Student: The target is a phage protein from Sulfurimonas, possibly one domain of it: MSRVIIEKECGCFKRSDYQNNVEYATKEEALTQALEIAKDMNEVFCKKHVFQAVENGDDIVIKVDMN

The starting nanobody, numbered sequentially, is: QVQLVESGGGPVEAGGSLRLSCAASGRTRRIYLMAWFRQAPGKEREFLSVLSWSSGTTSIADSVKGRFTMSRDPAKITVYLQMNGLKPEDTAVYYCAAIRLGQAYTASNEKSYNDWGQGTQVTVSS

Backbone model:
Amino acid sequence: MSRVIIEKECGCFKRSDYQNNVEYATKEEALTQALEIAKDMNEVFCKKHVFQAVENGDDIVIKVDMN
Amino acid sequence: QVQLVESGGGPVEAGGSLRLSCAASGRTRRIYLMAWFRQAPGKEREFLSVLSWSSGTTSIADSVKGRFTMSRDPAKITVYLQMNGLKPEDTAVYYCAAIRLGQAYTASNEKSYNDWGQGTQVTVSS
């Protein structure tokens, strides 16, 4: 089991229907999800933050940095 | 919201073929998986196949493997179910469904699906 963890819940995240800490059966699936989620967030959220999927052990973290 | 509209159902002779279509509209960028289910009268809804947008791969339920195939139109948000060698047992309402990006899911579990079409009737006569 692997989770996708959003590092910081910014205002745009809180207004979205995205959920944090979602579990997937495999790390491969979690990575696929996280890459697509980060891409969507970068395209659709305001540009105050940049989102990047990074592996962390069995989990994937979507890092949230100032742009 | 995603709207899903199935088409292509109807009467068909046993041994015949049909191709079902499901067109998606609305917030389609959030679609992660699209799937086909069916429900015969008095039976539980049955998983048939799923297609992943991210990889383009498909999976098909064992009960229809070799007879049914799932595909998509790369230029549209539309998936197809090609049904060959149809039998009276295939008579059912066929549903298209979608899972949104970022959710926990089991592809064969109807409860994982966020958006559903109204269904299209397939009737196979002997």
């Amino acid at each position: 089991m692997s989770r996708v963890i959003i590092e910081k819940e910014c205002g745009c995240f809180k207004r979205s229907d995205y959920q944090n800490n979602v579990e997937y059966a495999t790390k491969e699936e979690a990575l696929t999800q996280a890459l697509e989620i980060a891409k969507d967030m970068n395209e659709v959220f305001c540009k105050k933050h940049v989102f990047q999927a990074v592996e962390n052990g069995d989990d994937i973290v979507i890092k949230v940095d100032m742009n | 919201q995603v709207q899903l509209v199935e088409s292509g159902g109807g009467p068909v002779e046993a041994g015949g073929s049909l191709r079902l279509s499901c067109a998606a509209s609305g917030r389609t960028r959030r679609i992660y998986l699209m799937a086909w289910f069916r429900q015969a009268p008095g039976k539980e809804r049955e998983f048939l196949s799923v297609l992943s947008w991210s990889s383009g791969t498909t999976s098909i339920a064992d009960s229809v493997k070799g007879r049914f195939t799932m595909s998509r139109d790369p230029a549209k948000i539309t998936v197809y179910l090609q049904m060959n060698g149809l039998k009276p047992e295939d008579t059912a309402v066929y549903y298209c469904a979608a899972i949104r990006l970022g959710q926990a899911y089991t592809a064969s579990n109807e409860k994982s699906y966020n958006d559903w079409g109204q269904g299209t009737q397939v009737t196979v006569s002997s």

All structures here are models, and the binding effects are computed from them, not measured.

In the first round, what does p.Gly102Ser/p.Tyr105Phe do to the nanobody?

Tutor: Predicted binding is greatly reduced, with no reliable placement on the target. Originally, in CDR3, the Gly102 backbone hydrogen-bonds to target Gln33, while Tyr105 rests against target Tyr24 and Glu29 and hydrogen-bonds to the latter. Serine adds bulk and phenylalanine lacks the hydroxyl; either could matter.

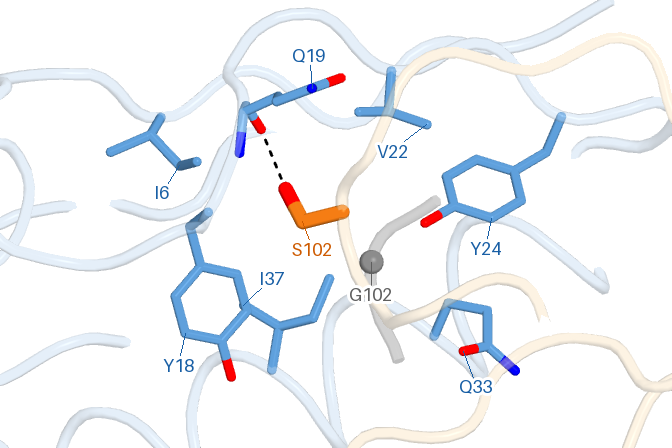
Binder p.Gly102Ser near target Gln19 and Gln33, with old side chains gray, new ones orange and target residues blue. Only one of the repeated predictions is pictured each time, with dashes for its possible hydrogen bonds; the text counts only contacts that most of the models share.

Student: What about p.Ser54Gly/p.Leu101Phe/p.Gly102Glu?

Tutor: It scores far below the start, again without a dependable pose. Binder Ser54 in CDR2 only grazes target Glu36, but Leu101 nestles against the target helix at Glu36 and Ile37. Enlarging both 101 and 102 may crowd CDR3, and glutamate brings negative charge to an acidic surface.

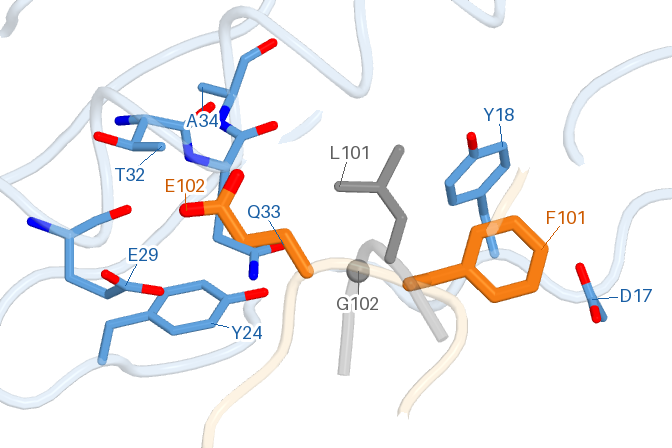
Binder p.Leu101Phe/p.Gly102Glu, overlaid on the earlier pose, near target Tyr18 and Gln33.

Student: And p.Arg30Asn/p.Gly102Phe/p.Ala104Met?

Tutor: That is predicted to be very harmful, leaving the pose uncertain. Binder Arg30 in CDR1 forms a salt bridge with target Asp17 and leans on Tyr18; neutral asparagine cannot form that bridge. The other substitutions add bulk to CDR3, where Ala104 skims target Val22 to Tyr24.

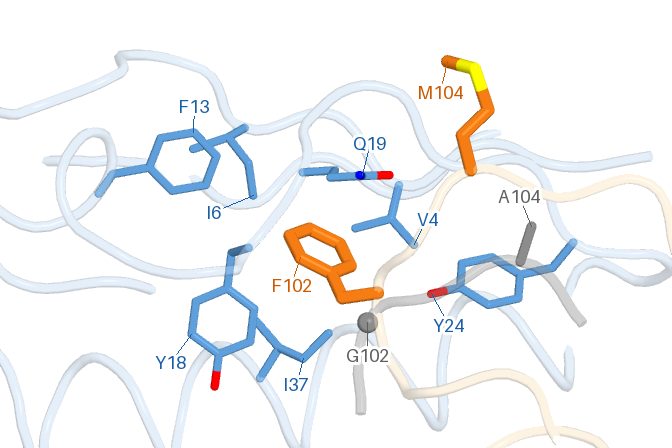
Binder p.Gly102Phe/p.Ala104Met near target Tyr18, Gln19 and Tyr24.

Student: How does p.Tyr32Phe/p.Leu101Phe/p.Tyr105Trp fare?

Tutor: It is predicted to bind much worse, with no trustworthy arrangement. Binder Tyr32 in CDR1 originally lies against target Thr32 and Gln33. It and Tyr105 lose their hydroxyls, while 101 and 105 grow. Oily side chains evidently aren't interchangeable, though I can't single one out.

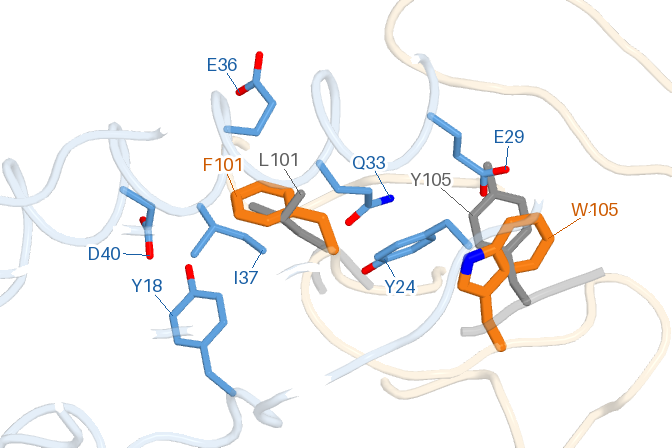
Binder p.Leu101Phe/p.Tyr105Trp near target Tyr24, Glu29 and Ile37.

Student: What happens with p.Arg29Tyr/p.Arg30Lys/p.Gly102Asn?

Tutor: Predicted binding drops sharply, and no convincing complex emerges. Binder Arg29 in CDR1 sits at the fringe of target Asp40, Glu43 and Val44, where tyrosine removes a complementary charge. Lysine keeps the charge at 30, but asparagine may strain the backbone at 102.

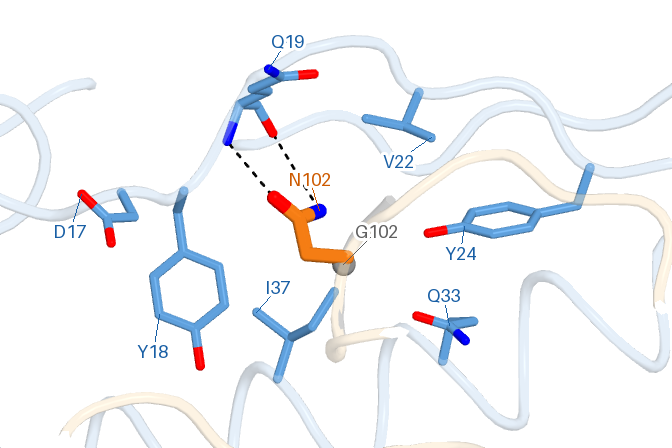
Binder p.Gly102Asn near target Tyr18, Gln19 and Gln33.

Student: And p.Arg29Tyr/p.Arg30Gln/p.Tyr105Gln?

Tutor: It scores far below the start, its pose unresolved. The binder gives up positive charges near target Asp17 and Glu43, plus the ring against target Tyr24. Glutamine can hydrogen-bond but replaces neither feature. The starting nanobody remains the best design so far.

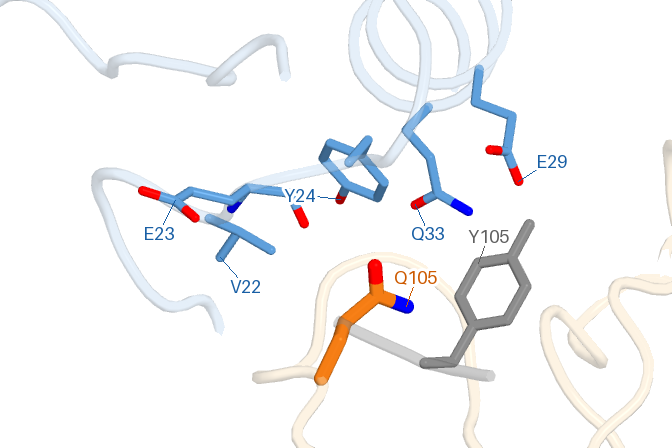
Binder p.Tyr105Gln near target Tyr24 and Glu29.

Student: What does p.Leu33Ala/p.Ser54Phe/p.Ser55Met do?

Tutor: Predicted binding is improved, making this the best design so far. Where the CDR2 serines offered little, Phe54 covers target Thr32 and Glu36, and Met55 lies along Glu28, Glu29 and Thr32. Even glutamates have nonpolar stems, which these larger side chains plausibly bury. Binder position 33 has no lasting contact either way.

Elsewhere, binder Leu101 gains target Tyr18, Gly102 makes a backbone-to-backbone hydrogen bond with target Gln19, and Gln103 bonds to the target's Asp17 backbone, though Tyr32 leaves target Thr32. The credit belongs to the set.

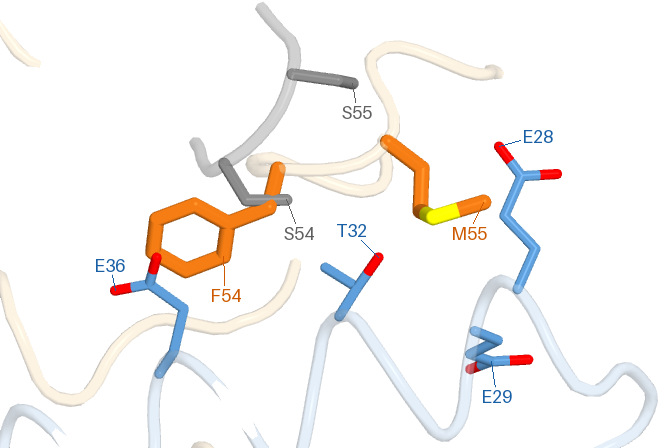
Binder p.Ser54Phe/p.Ser55Met near target Glu28, Glu29, Thr32 and Glu36.

Student: On that background, what about p.Arg29Lys/p.Tyr105Phe?

Tutor: It is predicted to be very harmful. Binder Arg29 now forms a salt bridge with target Glu43, and lysine preserves it. Phe105, however, loses the hydrogen bond to target Glu29 and merely brushes Tyr24. Binder Met55 also loses target Glu29, and Leu101 loses Tyr18. I suspect the hydroxyl holds the ring in place.

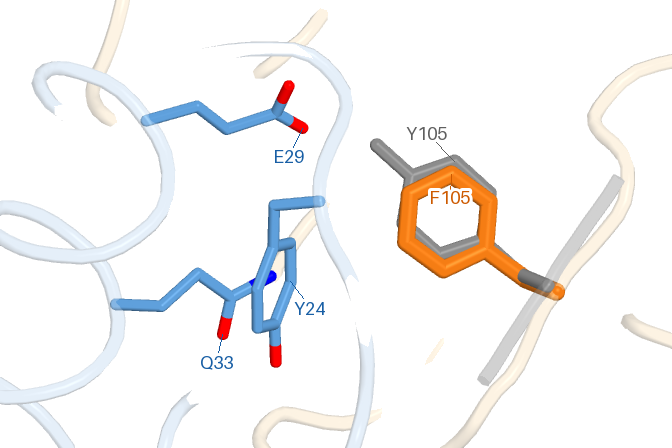
Binder p.Tyr105Phe near target Tyr24, Glu29 and Gln33.

Student: And p.Ser52Leu/p.Asn114Lys?

Tutor: This scores above the best design so far, so both substitutions carry forward. Binder Leu52 in CDR2 just reaches target Glu29, unlike serine, while position 114 in CDR3 makes no consistent contact before or after. Added positive charge might suit this acidic target, but the contacts don't explain the gain.

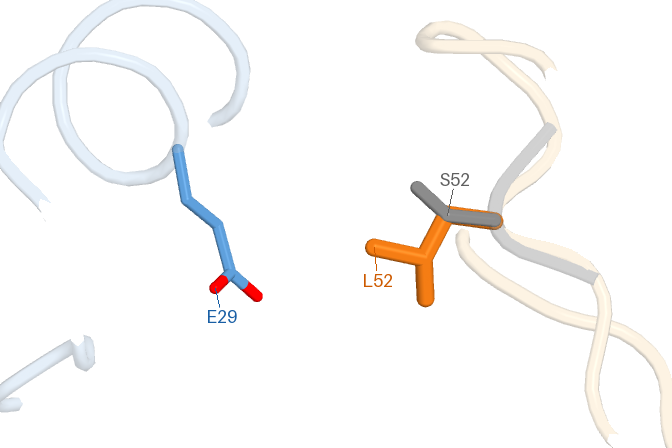
Binder p.Ser52Leu beside target Glu29.

Student: How about p.Leu52Pro/p.Phe54Ile/p.Leu101Ile?

Tutor: Predicted binding is reduced. Binder Pro52 loses the light touch on target Glu29, while Ile54 still meets Thr32 and Glu36. Ile101 keeps target Tyr18, Glu36 and Ile37 but misses Gln33, which leucine reaches. Binder Arg27 settles against target Val44, yet earlier-branching side chains and a rigid proline may fit less well.

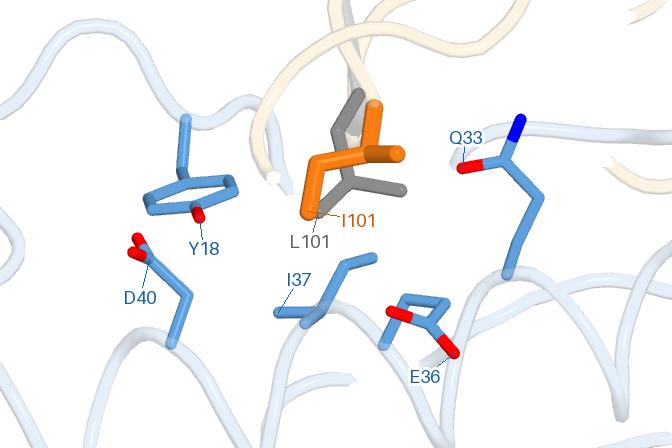
Binder p.Leu101Ile near target Tyr18, Gln33 and Ile37.

Student: What comes of p.Tyr32Arg/p.Ala104Gly?

Tutor: It is predicted to bind worse. Binder Tyr32 now hydrogen-bonds to target Glu29 and lies against it and Gln33; arginine makes a salt bridge with Glu29 and contacts Tyr24 and Gln33. Binder Gly104 keeps alanine's backbone bond to target Gln19. But Leu101 loses target Tyr18 and Gln33, and Gly102 its bond to Gln33, so a disturbed CDR3 may outweigh the new bridge.

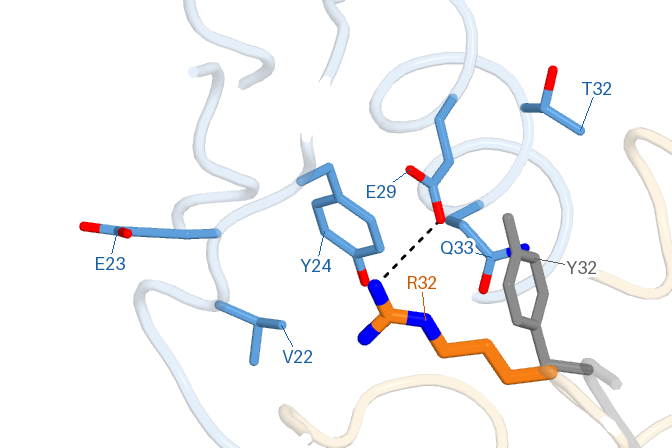
Binder p.Tyr32Arg near target Tyr24, Glu29 and Gln33.

Student: And p.Arg30Lys/p.Tyr105Val?

Tutor: Predicted binding is much reduced. Binder Lys30 retains the bridge to target Asp17 but not the contact with Tyr18, perhaps because it lacks arginine's flat tip. Val105 reaches neither target Tyr24 nor Glu29, and binder Gln103 stops resting on target Gln19.

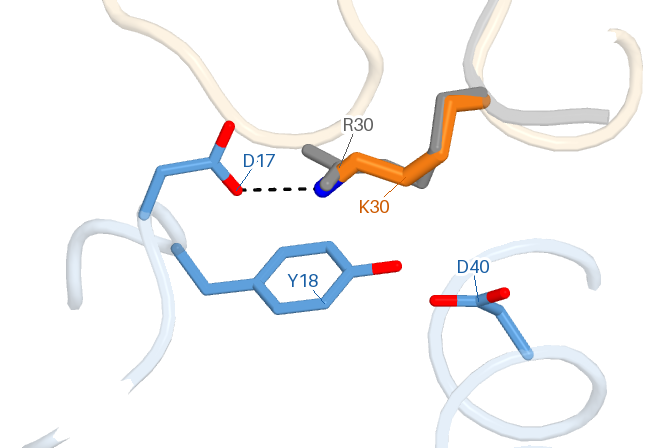
Binder p.Arg30Lys near target Asp17 and Tyr18.

Student: What about p.Arg27Ile/p.Arg30Lys/p.Tyr32Leu?

Tutor: It scores far below the best design so far. In CDR1, Ile27 loses a faint contact with target Val44, Lys30 again keeps Asp17 without Tyr18, and Leu32 keeps Gln33 without Glu29. Binder Leu101 and Gly102 both let go of target Gln33, suggesting CDR1 helps seat CDR3. A new bridge from binder Arg29 to target Asp40 doesn't compensate.

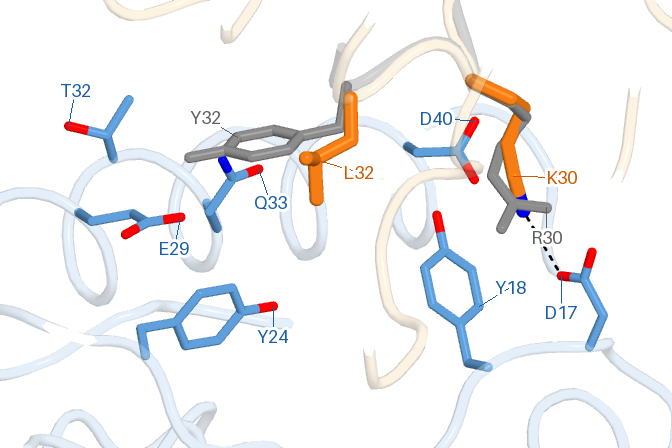
Binder p.Arg30Lys/p.Tyr32Leu near target Asp17, Tyr18, Glu29 and Gln33.

Student: How does p.Gly102Glu/p.Gln103Leu/p.Tyr105Gly do?

Tutor: It is predicted to be very harmful, and no credible pose remains. Binder Gln103 hydrogen-bonds to both the backbone and side chain of target Asp17, which leucine's side chain cannot do. Glutamate may disrupt the binder's backbone bonds from 102 to target Gln19 and Gln33, and glycine removes the ring at 105.

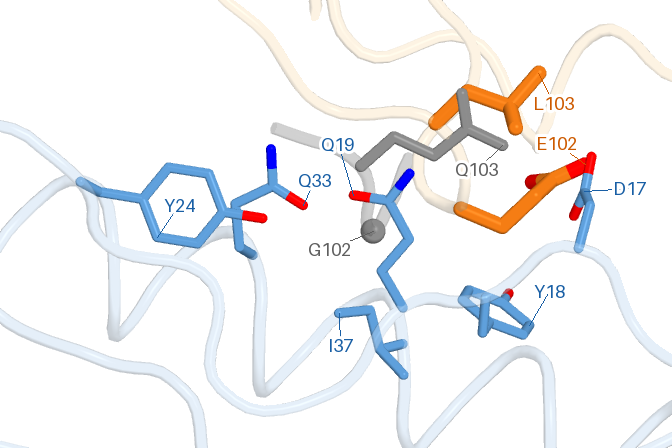
Binder p.Gly102Glu/p.Gln103Leu, overlaid on the earlier pose, near target Asp17, Gln19 and Gln33.

Student: And p.Arg27Lys/p.Ala104Leu/p.Tyr105Ser?

Tutor: It is predicted to bind far worse. Binder Leu104 keeps the backbone bond to target Gln19 and adds contact with Gln19 and Val22. But Ser105 loses target Tyr24 and Glu29, its hydroxyl presumably on too short a side chain. Binder Lys27 also leaves target Val44, Leu101 leaves Gln33, and Gln103 leaves Gln19.

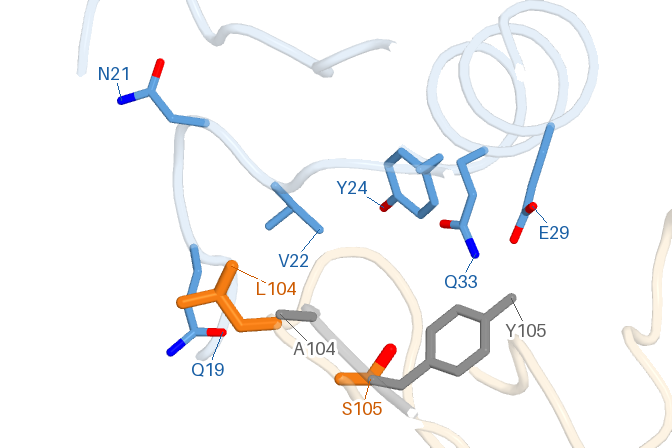
Binder p.Ala104Leu/p.Tyr105Ser near target Gln19, Val22, Tyr24 and Glu29.

Student: What does p.Tyr32Phe/p.Met55Ile/p.Gly56Asn do?

Tutor: Predicted binding is essentially unchanged, and these aren't carried forward. Binder Phe32 loses the hydrogen bond to target Glu29 but still lies against Glu29 and Gln33, suggesting the ring matters more than the hydroxyl. Ile55 keeps target Glu29 and Thr32 while giving up Glu28. Binder position 56 stays out of contact.

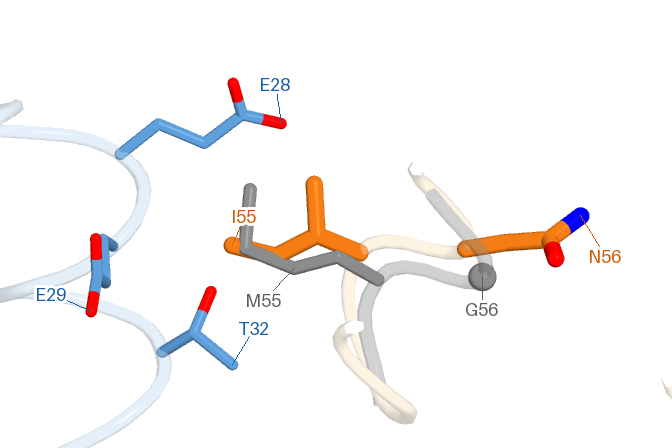
Binder p.Met55Ile/p.Gly56Asn near target Glu28, Glu29 and Thr32.

Student: How about p.Phe54His/p.Leu101Pro?

Tutor: It scores far below the best design so far. Binder His54 preserves the contacts with target Thr32 and Glu36, but Pro101 loses Glu36 and only skims Tyr18, Gln33 and Ile37. The interface shifts: binder Arg29 gains target Glu36 and Asp40, Arg30 trades its packing against Tyr18 for a hydrogen bond, Met55 loses Glu29, and Tyr105 loses Tyr24. The short, rigid proline is the likelier cause.

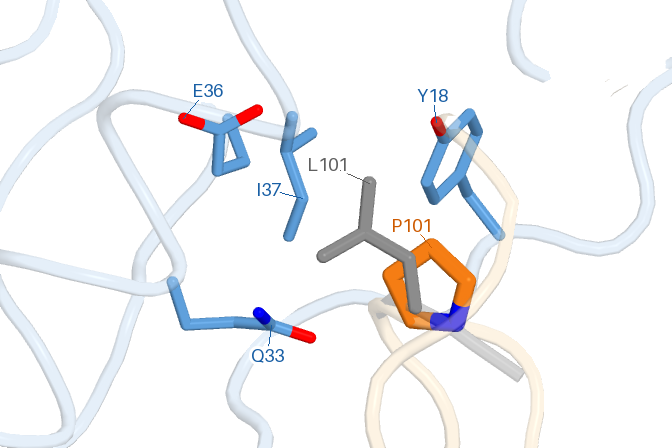
Binder p.Leu101Pro near target Tyr18, Gln33, Glu36 and Ile37.

Student: And p.Arg27Ala/p.Arg100Gln?

Tutor: Predicted binding is reduced. Binder Arg100 in CDR3 forms a salt bridge with target Asp17, which glutamine hardly reaches. Binder Gln103 swaps its bond to the Asp17 side chain for one to target Gln19, and Ala27 no longer brushes target Val44. Losing positive charge, especially around Asp17, probably accounts for it.

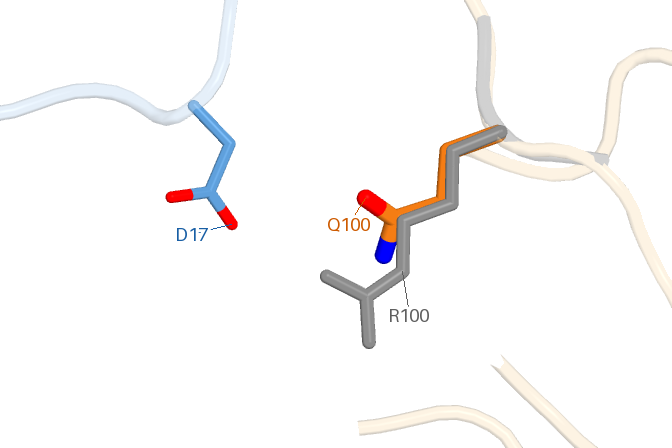
Binder p.Arg100Gln beside target Asp17.

Student: Which design comes out best overall?

Tutor: The one with p.Leu33Ala/p.Ser52Leu/p.Ser54Phe/p.Ser55Met/p.Asn114Lys. It is predicted to bind far better than the start, with moderate confidence in the modelled interface.

Its sequence is: QVQLVESGGGPVEAGGSLRLSCAASGRTRRIYAMAWFRQAPGKEREFLSVLLWFMGTTSIADSVKGRFTMSRDPAKITVYLQMNGLKPEDTAVYYCAAIRLGQAYTASNEKSYKDWGQGTQVTVSS

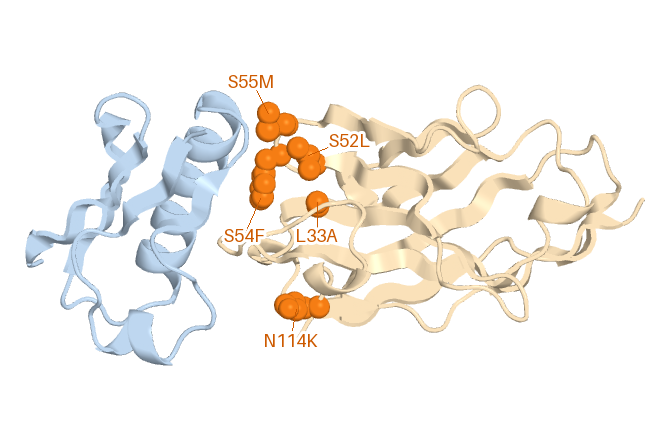
The final complex, with the target pale blue, the binder pale orange and side chains that differ from the start as orange spheres.

Student: So what does this target want from a binder?

Tutor: The predictions favor a closely fitted CDR3. That means leucine at 101 against target Tyr18 and the helix, glycine at 102 with its backbone bonding to target Gln19 and Gln33, and tyrosine at 105 spanning target Tyr24 and Glu29. Binder 104 bonds through its backbone, so its side-chain preference is less clear.

Around target Asp17, they favor binder arginines at 30 and 100, with hydrogen-bonding glutamine at 103. Along the target helix, they favor an aromatic ring at binder 32 and sizeable nonpolar side chains at 54 and 55, where isoleucine appears tolerated at 55.

They disfavor replacing binder Gly102 or Tyr105, reshaping Leu101, removing positive charge near target Asp17, and trading existing packing for a new salt bridge. Since the substitutions all come in groups, each position's preference remains an inference.